Supplementary note on sequence changes in a three-helix minibinder against a YlxR domain-containing protein

The target was a YlxR domain-containing protein from Zetaproteobacteria, and the site chosen on it poses a mixed chemical problem. Greasy side chains (W13, L20, M66, L69) lie among bases (K19, R62, R70, R79) and acids (D7, D8, E9, D15, D65), so a binder must bury nonpolar surface without leaving charges poorly matched. The starting binder, a 63-residue minibinder, met the site mainly with helix 3. There F52 and Y56 packed on target W13, H54 and T57 on L69, and V53 on D65 and M66, while R48 paired with E9 and E49 with R62. Helix 1 added F15, against L69.

Structures and outcomes alike were computed, and no experiment has confirmed them. "The parent" below means the best design so far, and each mutant was compared with it.

Target sequence: MLRLVVDDEGQIWPDFSAKLPGRGVYLCMSPTCLQGLSDKRLGVLNRDFSPQLPQWLVLQQRLSDMLGLRINQLMTGMRRRAAIGRDAVMHRMWKKEKLLVLFAADAGDALVRQVQDAVEKRDESMQRSPVLVSTLDADQLGLAMAREKVSVVAFSWANPVAKFQQLCVWQQVLENLSASTKQKESKVTNGE
Starting binder sequence: MSEAQRKFQKFLEIFAKFQDTGDEKLKKKLLRMFKILKEMLKNDPETREQLFVHYYTTLQHEN

A model of the two together, with the target as the first chain:
């Protein structure tokens, strides 16, 4: 559930920390819930707010922009506790702790296979460690880690890491929704 | 590029430095710039949206 708040101009903003001032309502972030949203449905969710509501397309873009920015902020804050690069990640797996493993978008297949195999072997005897693929390429992920290029990083599990994973899941749901819309538009254009 | 657009680009540069450092002086500067830019961008809703995105994502916590 995502908290939404209304500002003094009547605009609705996502509140990822649930700490922004004002009246809040909650939005279900599941794929089914988001696929069913519309301008009319937002009006029902916000009956206690101003009658001036953003269009769903505007809120969708706003949410996408804020997710990207918040994910980057969390990643920067987690940097000091990261195992950065293949060798560091493989070494960190010897510790008895839950990890989040994150690959750059352009990580090579051999690297991904090697690290995933190590995670799977480890998970047979430990709690499952999630594996994600970032929207950032190796240069961008490197910048976030204060390095030149980074193809893989691991974070020891903690509350900021759990929040990071949650936001990445929501980001993926929104990206899948946008891709479905683009695919539908392309089919209509090509079907002349 | 308008004066408002140029000032918003400066805001983004300082914002990036704040994200990297956590420097509270930069946060205070960004909050002052936000107040000015909120008014300067009244007729540029697309840019104003991005200003508020940065504000509500990062800066609104603890004035």
């Amino acid at each position: 559930m995502l908290r939404l708040v209304v500002d003094d101009e009547g605009q609705i903003w996502p509140d990822f920390s649930a700490k922004l001032p004002g009246r809040g309502v909650y939005l279900c972030m599941s794929p089914t819930c988001l696929q069913g949203l519309s301008d009319k449905r937002l009006g029902v969710l916000n009956r206690d707010f101003s009658p001036q509501l953003p269009q769903w397309l505007v809120l969708q873009q706003r949410l996408s922009d804020m997710l990207g920015l918040r994910i980057n902020q969390l990643m920067t804050g987690m940097r000091r506790r990261a195992a950065i690069g293949r060798d560091a990640v493989m070494h960190r797996m010897w510790k008895k702790e839950k990890l989040l493993v994150l690959f750059a978008a352009d990580a090579g297949d051999a690297l991904v296979r090697q690290v995933q195999d190590a995670v799977e072997k480890r998970d047979e005897s430990m709690q499952r460690s999630p594996v994600l693929v970032s929207t950032l390429d190796a240069d961008q992920l490197g910048l976030a880690m204060a390095r030149e290029k980074v193809s893989v990083v691991a974070f020891s599990w903690a509350n900021p890491v759990a929040k990071f994973q949650q936001l990445c899941v929501w980001q993926q749901v929104l990206e899948n929704l946008s891709a479905s819309t683009k695919q539908k538009e392309s089919k209509v254009t090509n079907g002349e | 590029m308008s004066e408002a657009q140029r000032k918003f680009q400066k805001f983004l540069e300082i914002f990036a430095k704040f994200q990297d450092t956590g420097d509270e002086k930069l946060k205070k500067k960004l909050l002052r710039m936000f107040k000015i830019l909120k008014e300067m961008l009244k007729n540029d809703p697309e840019t104003r949206e991005q200003l508020f995105v940065h504000y509500y994502t990062t800066l609104q916590h603890e004035n």

The first mutant carried four substitutions, F15W/Q19G on helix 1 and E49Q/F52Y on helix 3. Set against the parent, its predicted binding was inferior, and the parent was kept. W15 still packed on L69, and Y52 kept W13 while gaining a hydrogen bond to E9. G19 retained only a faint contact with Q73, and Q49 lost the salt bridge that E49 had made with R62. Loss of that charge pairing may have contributed, but the four changes cannot be separated.

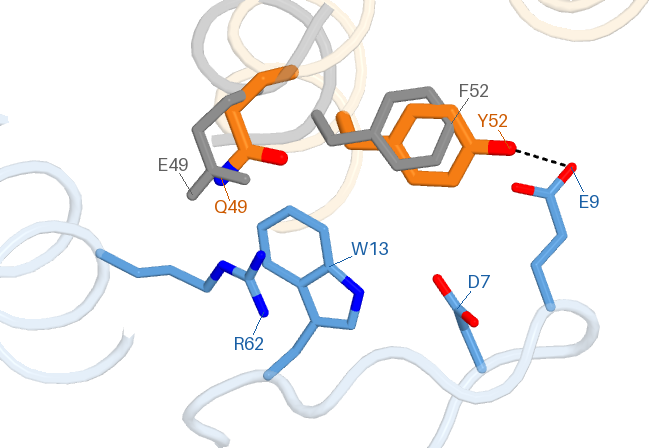
Close-up of F52Y and E49Q, with the old side chains in gray, the new ones in orange and target residues D7, E9, W13 and R62 in blue. Only one of the repeated predictions is pictured each time, with dashes for its possible hydrogen bonds; the discussion ignores those that don't recur across predictions.

The next mutant was K38Y, on helix 2. Predicted affinity flag: DOWN, by a wide margin, so K38 stayed. In the parent, K38 only grazed the acidic target residues D8 and E9. With Y38 the model gave no binding pose that could be trusted, so there were no new contacts to read. Tyrosine lacks lysine's positive charge, which may have mattered beside two acids.

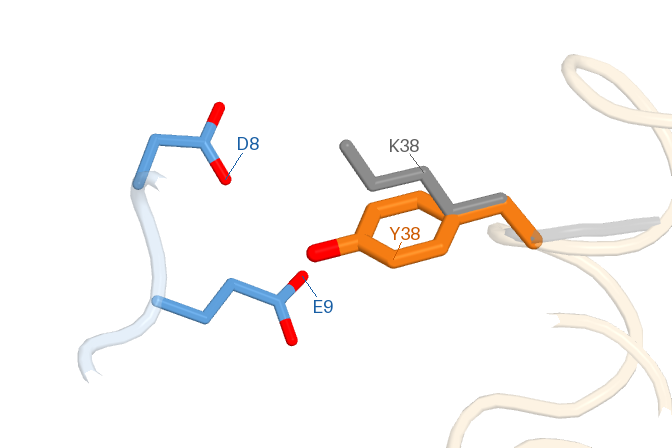
Close-up of K38Y laid onto the earlier design's pose, with target residues D8 and E9.

In R48L, the substitution fell on helix 3, at a residue facing target E9. The mutant's affinity probably sank far below that of the parent, which was retained. R48 had formed a salt bridge with E9; leucine cannot, and no reliable pose was obtained for the mutant. A plausible inference is that a nonpolar side chain was a poor partner for the charged E9.

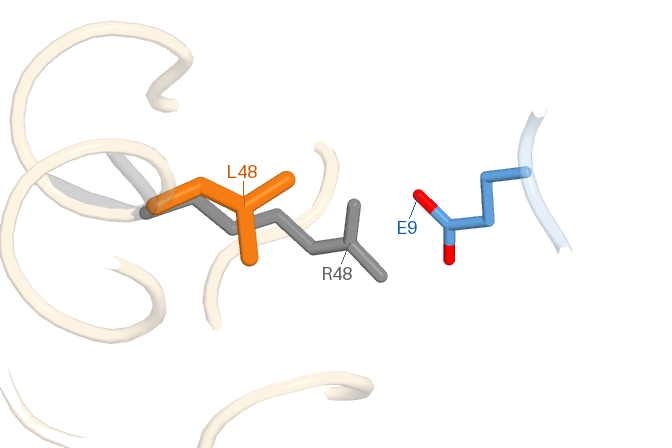
Close-up of R48L laid onto the earlier design's pose, with target residue E9.

Q19N shortened a polar side chain on helix 1 by one carbon. The mutant was predicted to form its complex with the target more readily than the parent, and it became the new parent. Q19 had made only light contact with L69, N72, Q73 and T76. N19 touched fewer residues but held one of them better, packing on Q73 and hydrogen bonding to it. The shorter amide may simply have suited this polar neighbor better.

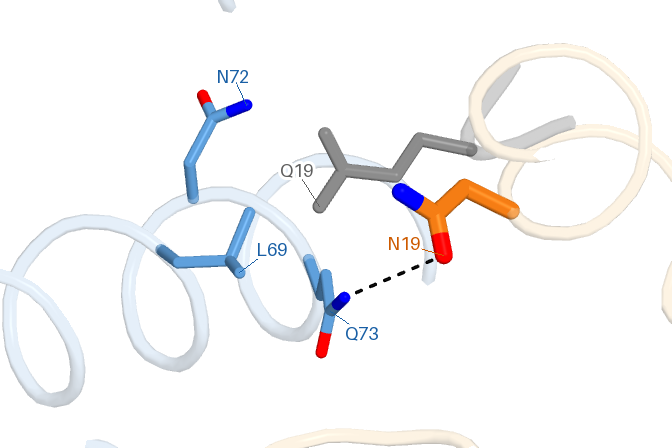
Close-up of Q19N, with target residues L69, N72 and Q73.

V53K replaced a small nonpolar residue in the middle of helix 3 with a long, charged one. Against the parent, the mutant's predicted binding was superior, and K53 was carried forward. V53 had packed on W13, D65 and M66. K53 kept D65 and M66, exchanged W13 for R62, and added a salt bridge with D65. Nearby, E49 now packed on W13 and Q60 hydrogen bonded to the backbone of P14, although Q50 lost its hydrogen bond to D65. The likely advantage was a longer side chain with a polar end, able to lie along M66 and still reach the charged residues around it.

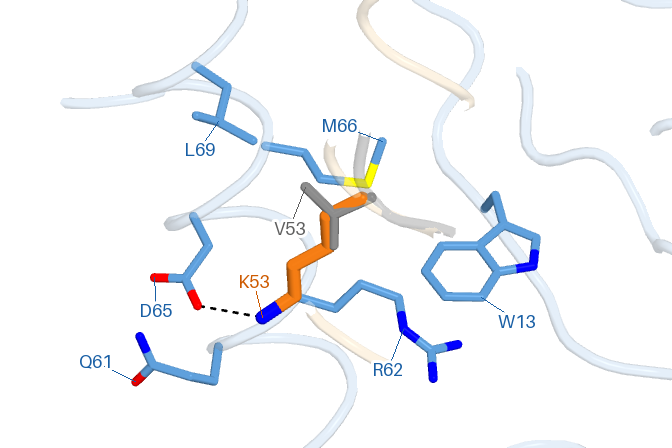
Close-up of V53K, with target residues W13, Q61, R62, D65, M66 and L69.

E49K reversed the charge of a helix 3 residue that packed on W13 and paired with R62. Predicted affinity flag: DOWN, again by a wide margin, and E49 was kept. K49 had no salt bridge and only brushed W13. Its neighbor K53 shifted onto W13 and gave up its packing on R62. Placing a positive charge near the positive R62 probably accounts for much of the loss.

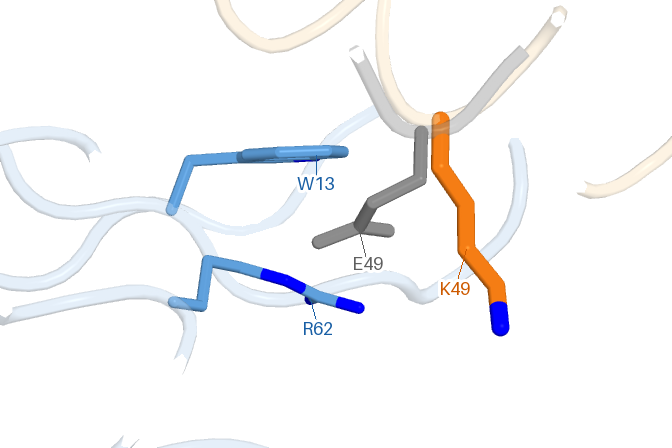
Close-up of E49K, with target residues W13 and R62.

D20E lengthened an acidic side chain on helix 1 by one carbon. The mutant's affinity probably stayed level with that of the parent, and D20 was retained. Both residues formed a salt bridge with target R79. Since the charge and its partner were unchanged, a level result is unsurprising.

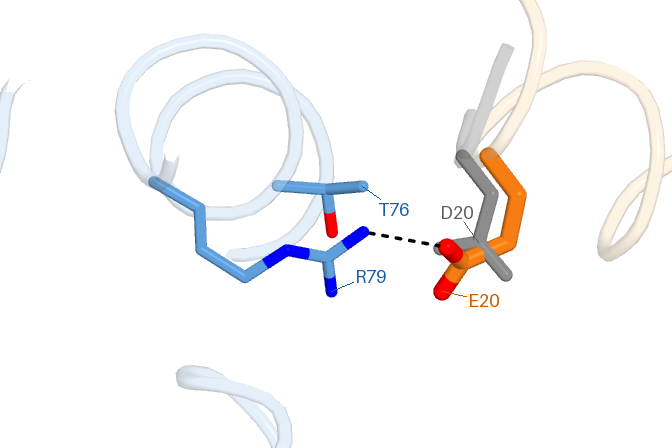
Close-up of D20E, with target residues T76 and R79.

E62D made the opposite change, shortening an acid in the loop after helix 3. The mutant was predicted to form its complex about as readily as the parent, which was left unchanged. E62 had paired with K19, whereas D62 paired with R70. One salt bridge to a basic residue had replaced another, which may be why little changed.

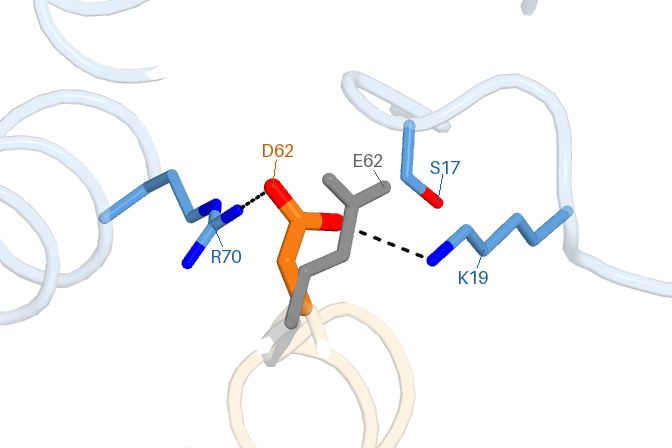
Close-up of E62D, with target residues S17, K19 and R70.

T58L put a larger, nonpolar side chain near the end of helix 3. Its predicted binding was indistinguishable from that of the parent, and T58 stayed. Threonine and leucine alike made only a slight contact with Q73. A side chain that scarcely meets the target probably has little influence on binding.

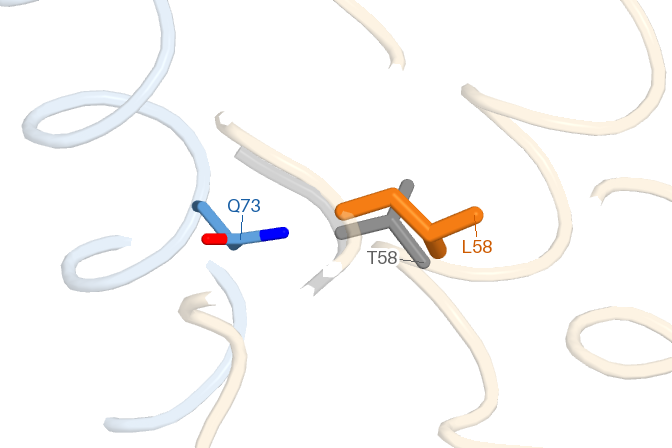
Close-up of T58L, with target residue Q73.

A four-part mutant, E49M/F52M/K53L/T57V, made one face of helix 3 almost wholly nonpolar. Predicted affinity flag: DOWN, by a wide margin, and none of the substitutions was kept. Packing persisted: M49 and M52 lay on W13, L53 on W13, D65 and M66, and V57 on M66 and L69. What disappeared were the salt bridges from E49 to R62 and from K53 to D65. Charged target residues left without partners offer a reasonable explanation, though the share of each substitution is unknown.

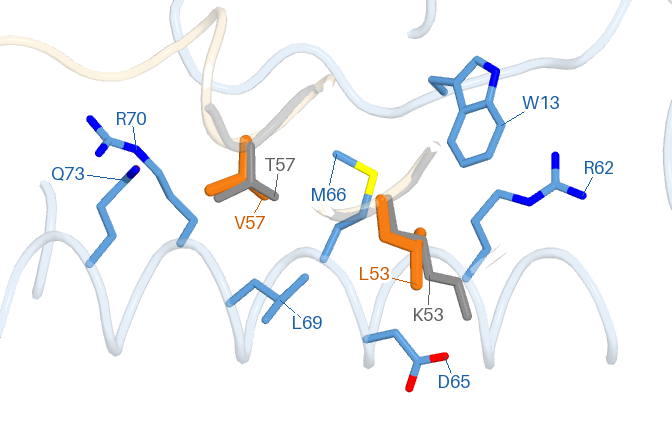
Close-up of K53L and T57V, with target residues W13, R62, D65, M66, L69, R70 and Q73.

T57S removed a single methyl group from a helix 3 residue lying against L69. The mutant's affinity probably sank below that of the parent, and T57 was kept. S57 still packed on L69, and its backbone gained a hydrogen bond to Q73, while the backbone of Q60 lost one to R70. These contacts do not clearly explain the result; the smaller nonpolar surface offered to L69 may have played a part.

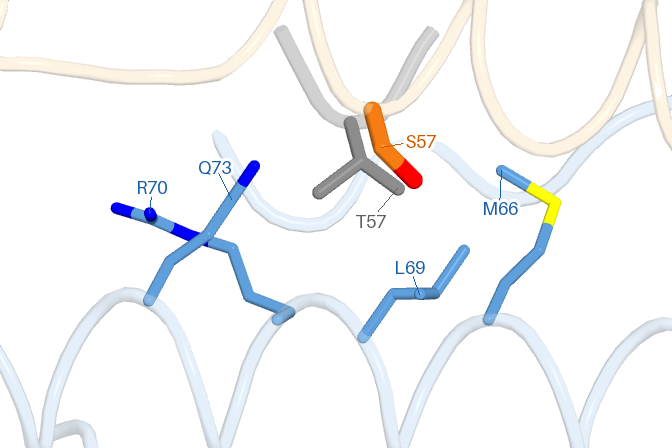
Close-up of T57S, with target residues M66, L69, R70 and Q73.

Q60A cut back a polar side chain near the end of helix 3. The mutant was predicted to form its complex less readily than the parent, so Q60 remained. The Q60 side chain had hydrogen bonded to the backbone of P14, F16 and S17 and packed on D15, S17 and L20. A60 kept only the packing on L20. T58 gained a hydrogen bond to Q73, but this evidently did not compensate. Alanine has no polar group with which to replace the lost hydrogen bonds, the likeliest reason for the decline.

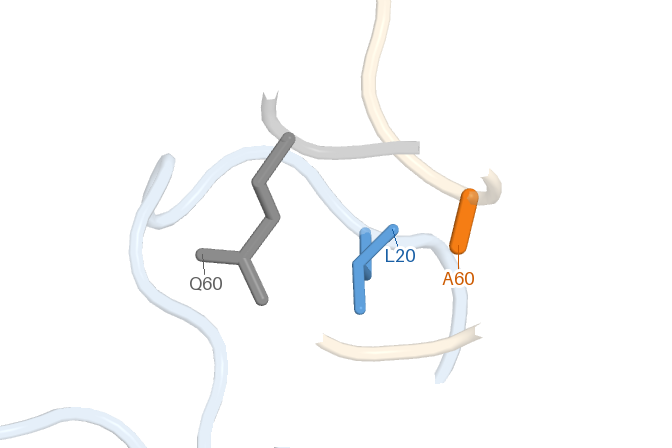
Close-up of Q60A, with the old binder laid onto the new pose and target residue L20 shown.

The next mutant combined D20E on helix 1, L31T on helix 2, and H61Y/E62D in the final loop. Its predicted binding was superior to that of the parent, and all four substitutions were carried forward. E20 kept the salt bridge with R79 and also packed on T76. Y61 held its place against Q73 while its backbone hydrogen bonded to K19, and D62 paired with R70. T31, like L31, had no steady contact with the target. Elsewhere, Y56 reached D7 and F52 reached E9. D20E and E62D had each been neutral alone, so the gain may have come from H61Y, L31T or the combination; the data do not say which.

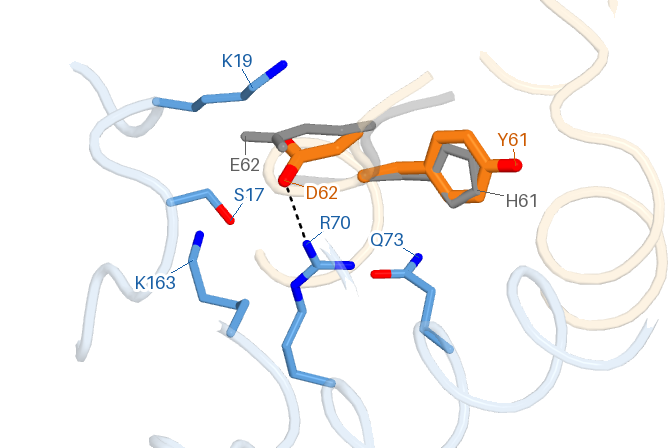
Close-up of E62D and H61Y, with target residues S17, K19, R70, Q73 and K163.

E49F exchanged the helix 3 acid for a large aromatic residue. Predicted affinity flag: DOWN, by a wide margin, and E49 was retained. F49 packed on both W13 and R62, so contact was not lacking, but the salt bridge with R62 was gone. Aromatic packing apparently could not stand in for the negative charge.

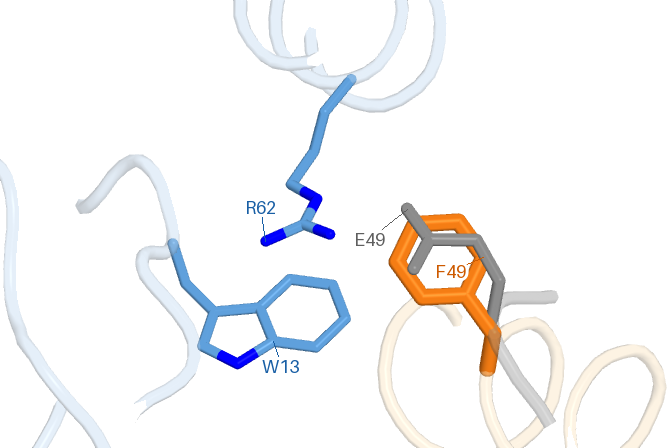
Close-up of E49F, with target residues W13 and R62.

K53E reversed the charge at the position where lysine had earlier replaced valine. The mutant's affinity probably stayed level with that of the parent, and K53 was kept. E53 packed on W13, D65 and M66, but it lay near D65, an acid like itself, and the salt bridge was lost. That pairing therefore appears dispensable. Length and a polar end, which lysine and glutamate share, may matter more here than the sign of the charge.

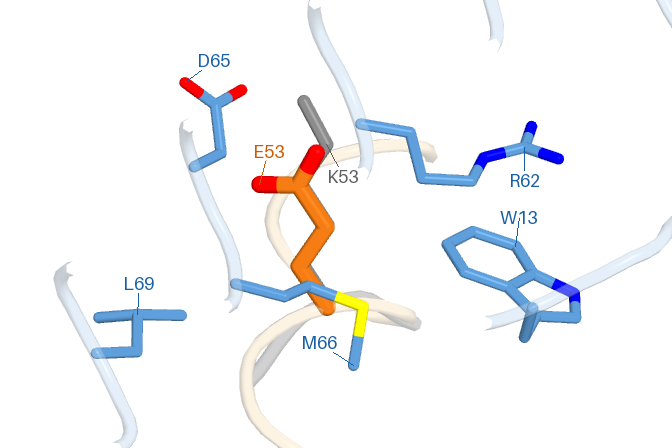
Close-up of K53E, with target residues W13, R62, D65, M66 and L69.

R48N returned to the helix 3 residue paired with E9, this time with a short, uncharged but polar replacement. The mutant was predicted to form its complex as readily as the parent, and R48 stayed. N48 had no steady contact with the target, and the contacts of F52 with E9 and of Y56 with D7 also vanished. The contacts alone would have suggested a loss. Taken with R48L, the result suggests that the salt bridge was not essential, whereas a nonpolar side chain was poorly tolerated.

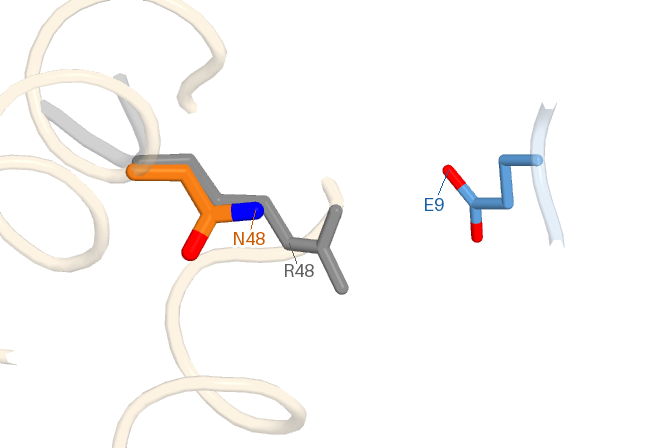
Close-up of R48N, with target residue E9.

The last mutant joined F15R/N19T on helix 1 to E49Q/Q60W on helix 3. Its predicted binding was far inferior to that of the parent, which was left unchanged. R15 barely met Q73, T19 lost N19's contacts with it, and Q49 lost the salt bridge with R62. W60 packed on F16, L20, M66 and R70 but could not keep the side-chain hydrogen bonds to P14, F16 and S17. E20 also lost its contacts with T76 and R79. Several polar links went at once, a likely cause overall, but no single substitution can be blamed.

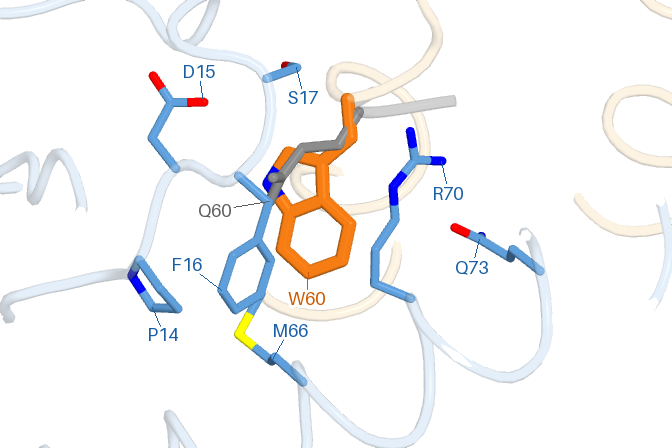
Close-up of Q60W, with target residues P14, D15, F16, S17, M66, R70 and Q73.

The best design overall was therefore the parent of that last comparison, which differed from the start by Q19N/D20E/L31T/V53K/H61Y/E62D. It was predicted to bind far better than the starting design, and its modelled interface was confident.

Final binder sequence: MSEAQRKFQKFLEIFAKFNETGDEKLKKKLTRMFKILKEMLKNDPETREQLFKHYYTTLQYDN

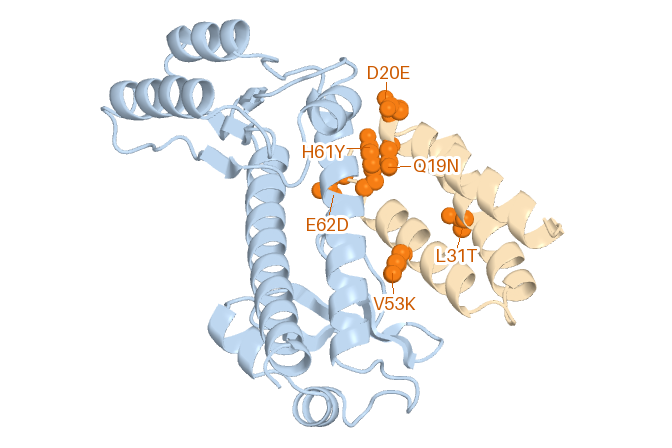
The whole final complex, with the target in pale blue, the binder in pale orange and the side chains that differ from the start shown as orange spheres.

Taken together, the predictions favor a binder that buries the site's greasy patch while answering the charges around it. Helix 3 carries most of the interface. Position 49 calls for an acid facing R62: lysine and phenylalanine each cost heavily there, and glutamine and methionine appeared only in mutants that declined. Position 53 favors a long side chain with a polar end over valine; lysine and glutamate were equivalent, and leucine was seen only in a losing combination. Position 60 favors glutamine, whose side chain hydrogen bonds to the target's backbone near P14, F16 and S17. Position 57 favors threonine over serine, for reasons the contacts leave uncertain.

At position 48, arginine and asparagine served equally well, but leucine should be avoided. Position 38 favors lysine over tyrosine near D8 and E9. On helix 1, asparagine at 19 suits Q73, and either acid at 20 can pair with R79. In the loop, either acid at 62 finds a basic partner, while the value of Y61 remains unproven because it was never tested alone. F52, H54, Y56 and L59 supply contacts with W13, L69 and L20 in the final model, but no single substitution tested them. The main thing to avoid is trading a well-matched charge or hydrogen bond for greasy bulk: added packing on W13 or L20 did not rescue the mutants that did so.